# Designing a minibinder against FtsY

The target is the signal recognition particle-docking protein FtsY.

Target sequence: MKSLLETLQEALVSEKKDEITDEKSFREYARSLFEEAFGDDLDEDEMKEIVDGLIAKQKEDDLDWGEVVGMLQQSMGPK

Starting binder sequence: SIKYKKEYKKLQKMLKELQESKSLMLWIELIISILRNRKFFKRIAKNGSKEEAEEAKEMIKKLDELLKEADKVFH

Co-folded model of the target and the binder:
């Protein structure tokens, strides 16, 4: 049985996915995901290189930002 | 340590597949897996016995090298 908290959390995650429509918003969202998951283990330069690679691929393949966000969430999701 | 060698070989295989396919999903999965393993070994390096910490530091070094190679695929 799904709790009210789980339902609200799912709605918030879905809402944030819909808000990511450009490179700047993606950088901010991806940074928050990496910081939450890895904290001090991932330094600034490493995080920038990873996010830059995601953005470069999005631009090369003309991917929807929602698709890239979905891949990140799927990979970093349930621990 | 045999378990750790098996996991590292799995990551190397993923890198080879990534270099051929250029799949974004595989790249993300590989990067995240490397970082999770590195975090795990950093905790062992800090909290483990002398022998465990030395082994963990060697694994961190290997994982850092693998991360650099994975990162280059899209750069």
């Amino acid at each position: 049985m799904k709790s009210l908290l789980e339902t609200l959390q799912e709605a918030l995650v879905s809402e944030k996915k819909d808000e990511i429509t450009d490179e700047k918003s993606f950088r901010e969202y991806a940074r928050s995901l990496f910081e939450e998951a890895f904290g001090d283990d991932l330094d600034e330069d490493e995080m920038k290189e990873i996010v830059d690679g995601l953005i470069a691929k999005q631009k090369e393949d003309d991917l929807d930002w929602g698709e890239v966000v979905g891949m990140l969430q799927q990979s970093m999701g349930p621990k | 340590s045999i378990k750790y060698k098996k996991e590292y070989k799995k990551l190397q295989k993923m890198l080879k597949e990534l270099q051929e396919s250029k799949s974004l999903m595989l790249w993300i999965e590989l990067i995240i897996s490397i970082l999770r393993n590195r975090k795990f070994f950093k905790r062992i390096a800090k909290n483990g016995s002398k022998e465990e910490a030395e082994e963990a530091k060697e694994m961190i070094k290997k994982l850092d090298e693998l991360l650099k190679e994975a990162d280059k695929v899209f750069h």

None of these binders has been made or tested, so every structure and outcome is a computed prediction.

## Design 1

The starting binder receives M25F, W27V and I28Q, and ranks far lower. Its Trp27 lies against the target's Ile50, Gly53 and Leu54, whereas the small valine makes no lasting contact. Ile28 packs against target Leu54, Met71 and Leu72; glutamine gives up Leu72, although it hydrogen-bonds to Ser75 and the Met71 backbone. Phe25 keeps target Gln74 but loses Met71. The new hydrogen bonds apparently cannot repay the lost hydrophobic packing.

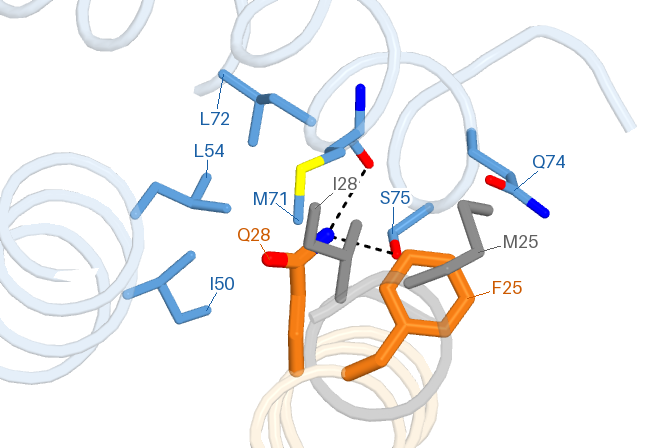
I28Q and M25F near target Leu54, Met71, Gln74 and Ser75, with old side chains gray, new ones orange and target residues blue. Throughout, dashed lines are the polar contacts of just the one model drawn; the text goes by what most predictions agree on, which may be fewer bonds.

## Design 2

With E29D, I32A and D71S, the binder ranks lower than the start. Ile32, on its second helix, normally meets the target's Phe34, Phe38 and Met76. The variant docks differently, with Ala32 against target Lys57, Asp29 forming a salt bridge to that lysine, and Ser71 against target Gln74. Alanine may be too small to hold the original hydrophobic patch.

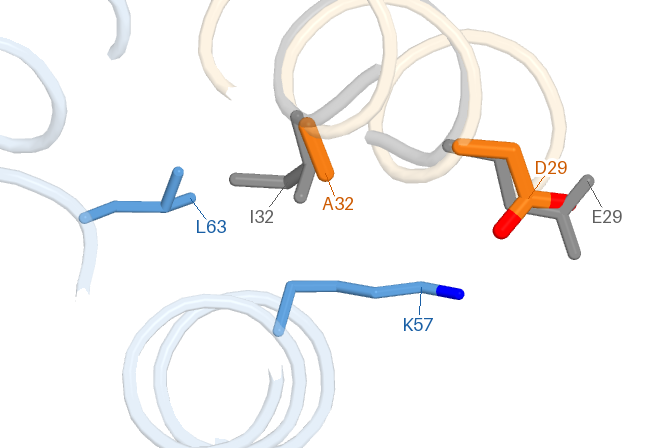
I32A and E29D near target Lys57 and Leu63, with the old binder laid onto the new pose.

## Design 3

W27T, E29L and R38K together rank far lower than the start, and no reliable binding arrangement emerges. Threonine removes the broad ring at position 27. Lysine keeps the charge of Arg38 but may not reproduce its simultaneous bonds to the target's Glu46 and Asp41 backbone. The original Glu29 only grazes target Ser75.

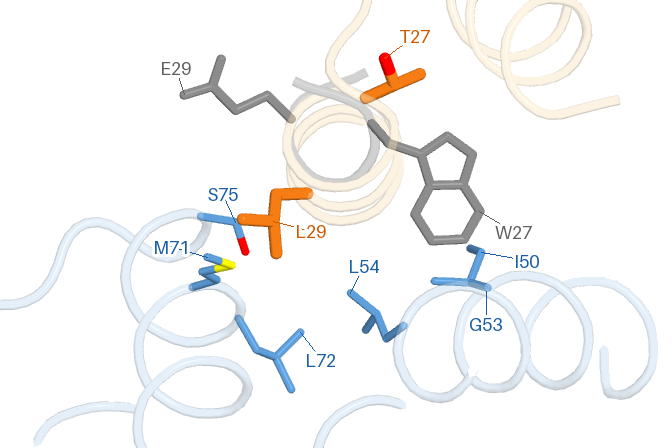
E29L and W27T near target Ile50, Gly53, Leu54 and Ser75.

## Design 4

Substitutions I28E and K42V give a design that ranks far lower than the start and cannot be placed with confidence. Glutamate would bring a charge against the target's Leu54, Met71 and Leu72, where shedding water is probably costly. Valine, meanwhile, cannot make the salt bridge that joins Lys42 to target Asp41.

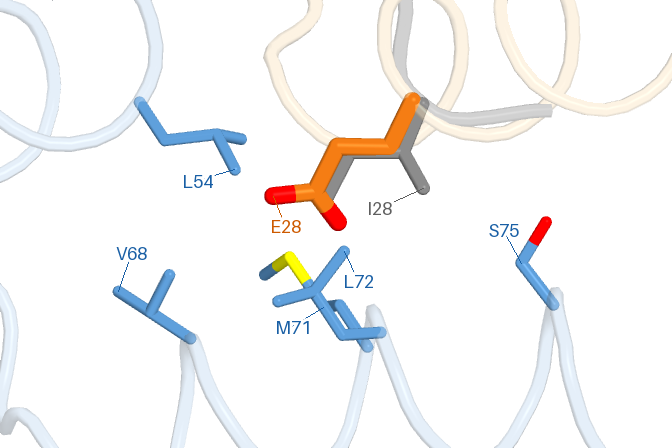
I28E near target Leu54, Met71 and Leu72, with the variant laid onto the earlier pose.

## Design 5

Pairing L24F with L35I ranks far lower than the start. The binder's Leu24 rests on target Lys57 and Met71, and its Leu35 fits among target Phe34, Phe38 and Leu42. Both replacements are hydrophobic, yet the docking becomes uncertain. Shape may matter, since phenylalanine is bulkier than leucine and isoleucine branches closer to the backbone.

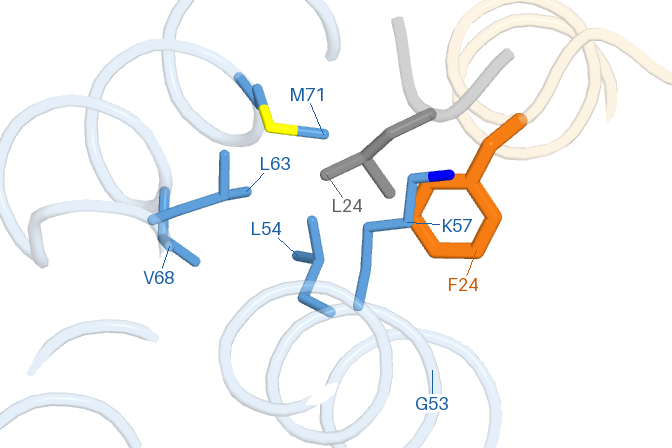
L24F near target Lys57, Val68 and Met71.

## Design 6

Carrying M25R and I32V, the binder ranks higher than the start. Arg25 preserves methionine's packing against target Met71 and hydrogen-bonds to target Gln74, a plausible advantage of a long chain with a polar tip. Val32 retains target Met76 but no longer reaches Phe34 or Phe38, and the binder's His75 loses its packing on target Gly53.

The new hydrogen bond may explain the gain, but neither substitution is tested alone. Both are carried forward in what is now the best design so far.

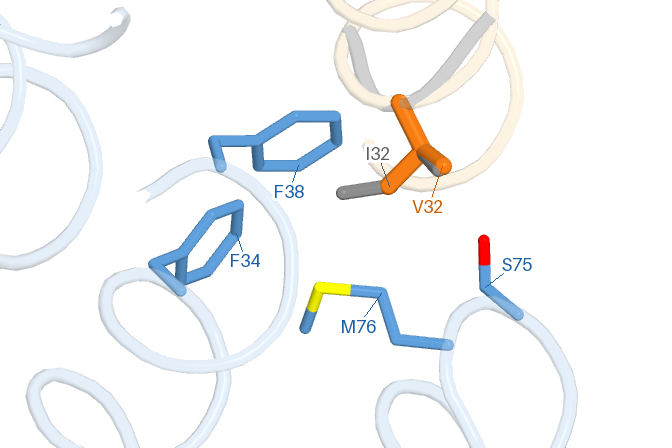
I32V near target Phe34, Phe38 and Met76.

## Design 7

Adding D71K and F74S leaves the ranking about level with design 6, which is kept. On the binder's third helix, Lys71 turns a like-charge encounter with target Glu49 into a salt bridge. Ser74, however, barely reaches target Lys57, where Phe74 packs. The effects may cancel, or both may be small.

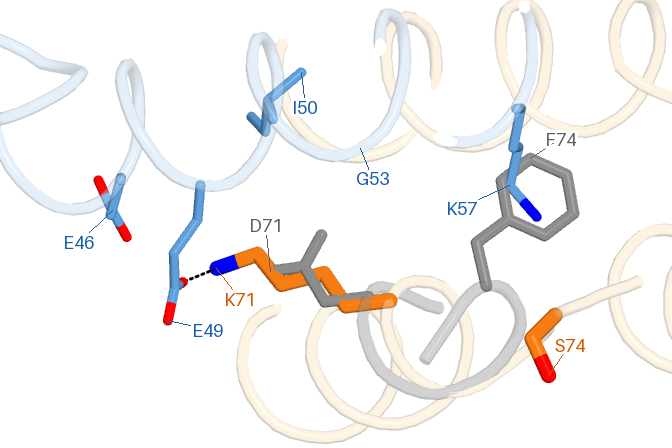
D71K and F74S near target Glu49 and Lys57.

## Design 8

The combination of W27M, I28D and F74A ranks far lower than design 6, with no dependable model of the complex. It removes the rings that cover target Ile50, Gly53, Leu54 and Lys57. Aspartate also puts a charge at position 28, consistent with the idea from designs 1 and 4 that this site disfavors polar groups.

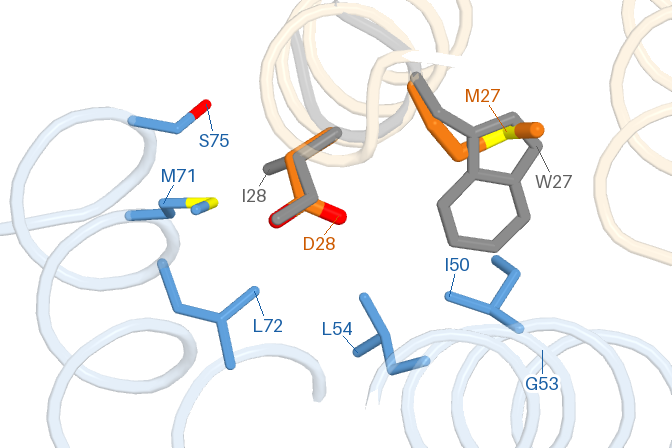
I28D and W27M near target Ile50, Leu54 and Met71, with the variant laid onto the earlier pose.

## Design 9

With E29L and K39N, the design ranks far lower than the best so far, and its placement is uncertain. The binder's Lys39 lies against target Asp41, and asparagine is shorter and lacks the complementary charge. Glu29 scarcely touches the target. These modest contacts do not readily explain so large a fall.

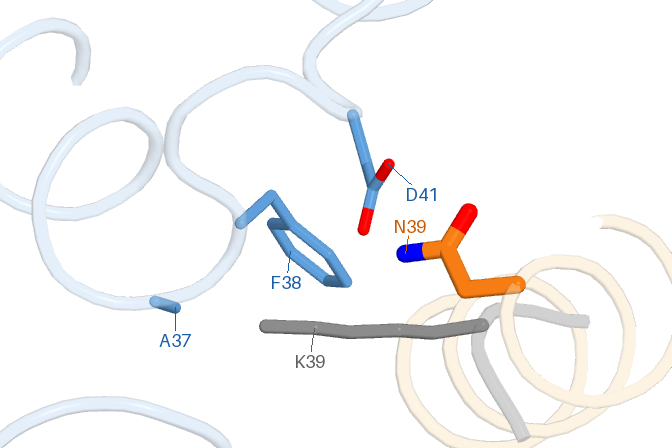
K39N near target Ala37, Phe38 and Asp41.

## Design 10

Next come V32S, K39N and D71N, which rank far lower than design 6. No trustworthy complex is predicted. Serine puts a small polar group where Val32 meets target Met76, probably weakening the hydrophobic packing. Because K39N also appears in design 9, it may share responsibility.

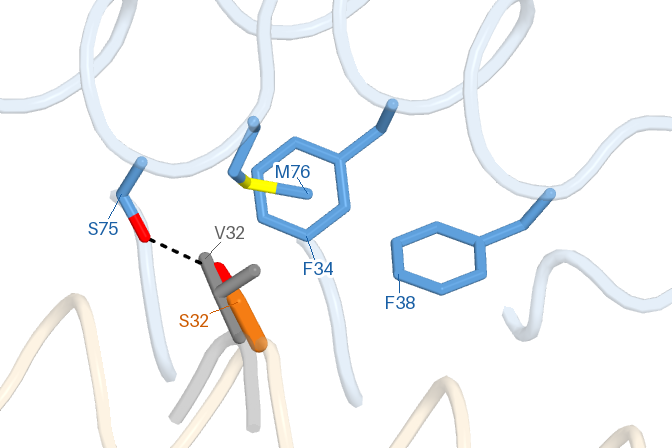
V32S near target Phe34, Phe38 and Met76.

## Design 11

A binder bearing R25F, L35W and L67N ranks far lower than the best design so far and finds no convincing position on the target. Phenylalanine cannot supply Arg25's hydrogen bond to target Gln74, and tryptophan may overfill Leu35's site among target Phe34, Phe38 and Leu42. Leu67 only brushes target Glu46, so its contacts reveal little.

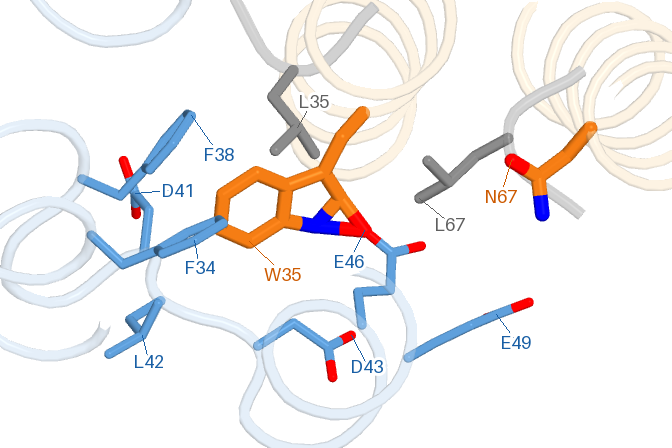
L35W and L67N near target Phe34, Phe38, Leu42 and Glu46.

## Design 12

K42Q, D71T and K72A rank about the same as design 6 and are not adopted. Gln42 packs against target Asp41, suggesting that a charge is dispensable here. Thr71 removes the negative charge beside target Glu49 but makes only glancing contact, and position 72 has no stable partner before or after. New contacts from the binder's Leu67 and His75 bring no net gain.

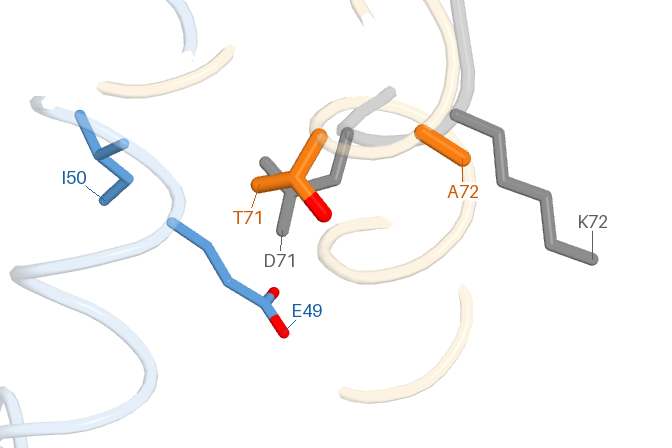
D71T and K72A, shown with target Glu49 and Ile50.

## Design 13

Introducing L24E, L35F and R36E makes the binder rank far lower than design 6, with its docking unresolved. Glu24 adds a charge where leucine meets target Lys57, Val68 and Met71, and Phe35 may crowd its site. Arg36 lies along target Phe38 and donates a hydrogen bond to the Ser75 backbone, a role glutamate is poorly suited to fill.

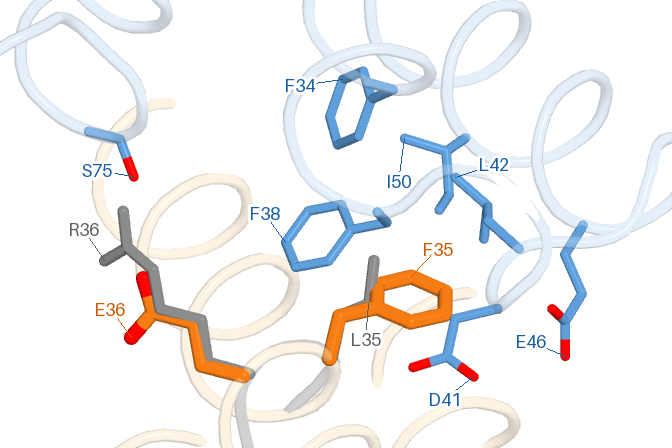
L35F and R36E near target Phe34, Phe38 and Ser75, with the variant laid onto the earlier pose.

## Design 14

K22Y, L24F and R38Q rank far lower than the best design so far. The binder shifts, and Phe24 sits on target Gly53, Leu54 and Lys57, leaving Val68 and Met71. Tyr22 loses the loop's backbone hydrogen bond to target Lys57, and Gln38 loses arginine's bonds to target Asp41 and Glu46.

Unchanged residues are affected too: Trp27, Ile28 and Leu35 part from target Leu54, Leu72 and Phe34, respectively. Substitutions at the edges thus seem able to disturb the center.

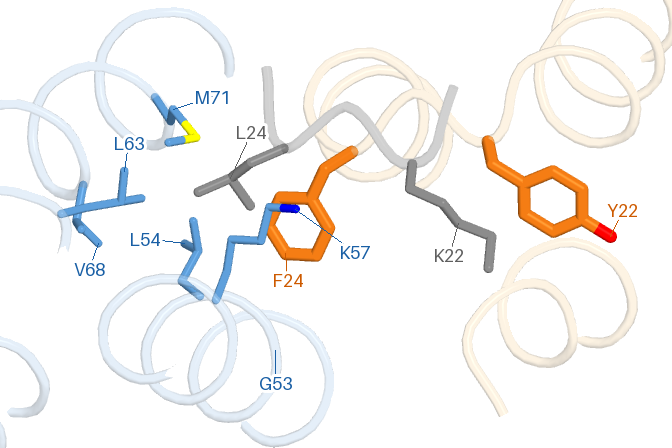
L24F and K22Y near target Gly53, Leu54 and Lys57.

## Design 15

After K22R and R36S, the binder ranks far lower than design 6 and has no reliable placement. Lys22 bonds to target Lys57 through its backbone, which arginine could in principle preserve. Serine is probably too short to span target Phe38 and Ser75 as Arg36 does, although its effect is not isolated.

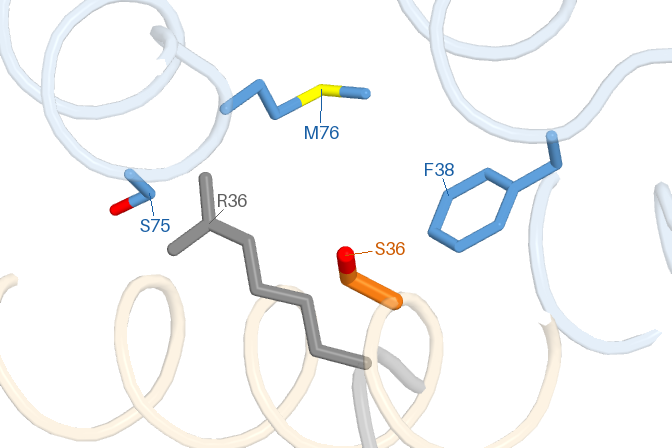
R36S near target Phe38, Ser75 and Met76.

## Design 16

With K3I, W27Y and D71T, the binder ranks higher than design 6. Tyr27 keeps an aromatic ring on target Gly53 and Leu54, and trades packing on Ile50 for a hydrogen bond to its backbone. Thr71 removes a likely repulsion and packs against target Glu49 and Ile50. Nearby, Leu67 and Phe74 gain packing on target Glu46 and Gly53, respectively, and His75 hydrogen-bonds to target Glu49. Position 3, on the first helix, has no lasting contact in either form.

D71T also appears in design 12 without a gain, which hints at a role for tyrosine or for the combination. All three substitutions are carried forward.

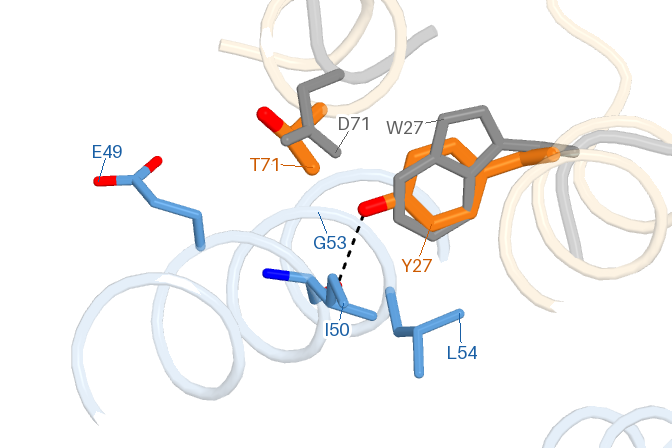
W27Y and D71T near target Glu49, Ile50, Gly53 and Leu54.

## Design 17

I31A and F74Y rank far lower than design 16. Ala31 still touches target Ile50, and Tyr74 keeps target Lys57 while losing Gly53. Elsewhere, Tyr27 loses both its hydrogen bond and its packing on target Gly53, and Leu24 leaves target Val68, although Val32 and Leu35 gain contacts. Ile31 or Phe74 may therefore help to seat the Tyr27 ring.

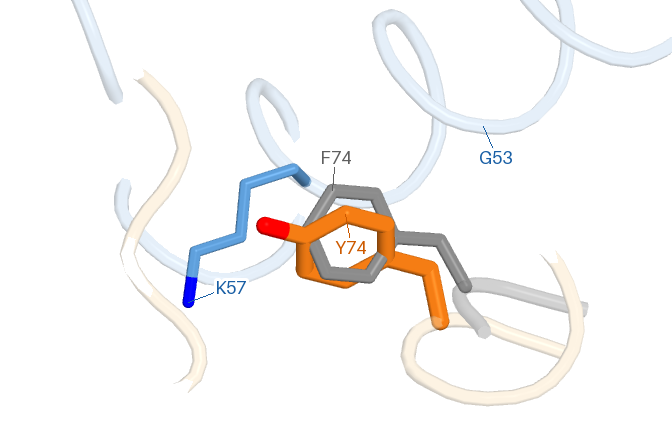
F74Y near target Gly53 and Lys57.

## The final design and what FtsY wants

Design 16 is the best overall. It carries K3I, M25R, W27Y, I32V and D71T, ranks far higher than the start, and has a confidently predicted interface.

Final binder sequence: SIIYKKEYKKLQKMLKELQESKSLRLYIELIVSILRNRKFFKRIAKNGSKEEAEEAKEMIKKLDELLKEATKVFH

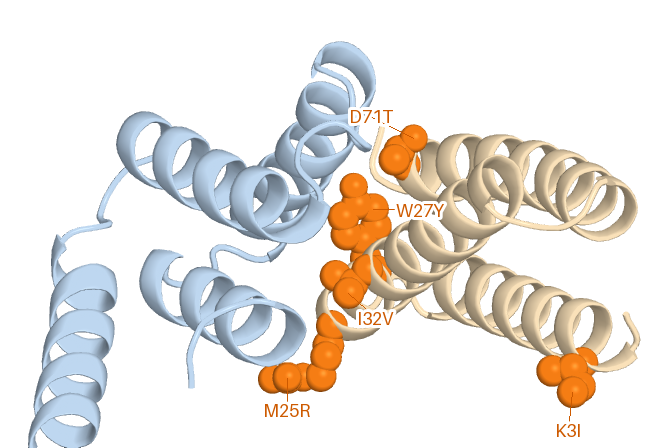
The final complex, with the target pale blue, the binder pale orange and side chains that differ from the start as orange spheres.

The predictions favor a closely fitted hydrophobic face on the binder's second helix. Leu24 and Ile28 cover the target's patch around Leu54 and Met71, Ile31 meets target Ile50, and Leu35 sits among target Phe34, Phe38 and Leu42. Position 27 appears to need an aromatic ring, with tyrosine in the best design, and position 32 suits valine or isoleucine against target Met76.

Around this face, the predictions favor arginines at binder positions 25, 36 and 38, which reach the target's Gln74, Ser75 backbone and Glu46, respectively. Binder position 71 seems more tolerant, with threonine or lysine accepted beside target Glu49.

The substitutions to avoid are polar or charged residues at 24, 28 and 32, smaller non-aromatic residues at 27 and 31, and bulkier or differently branched replacements for Leu24 and Leu35. Because every design changes several residues together, these preferences remain inferences from recurring patterns.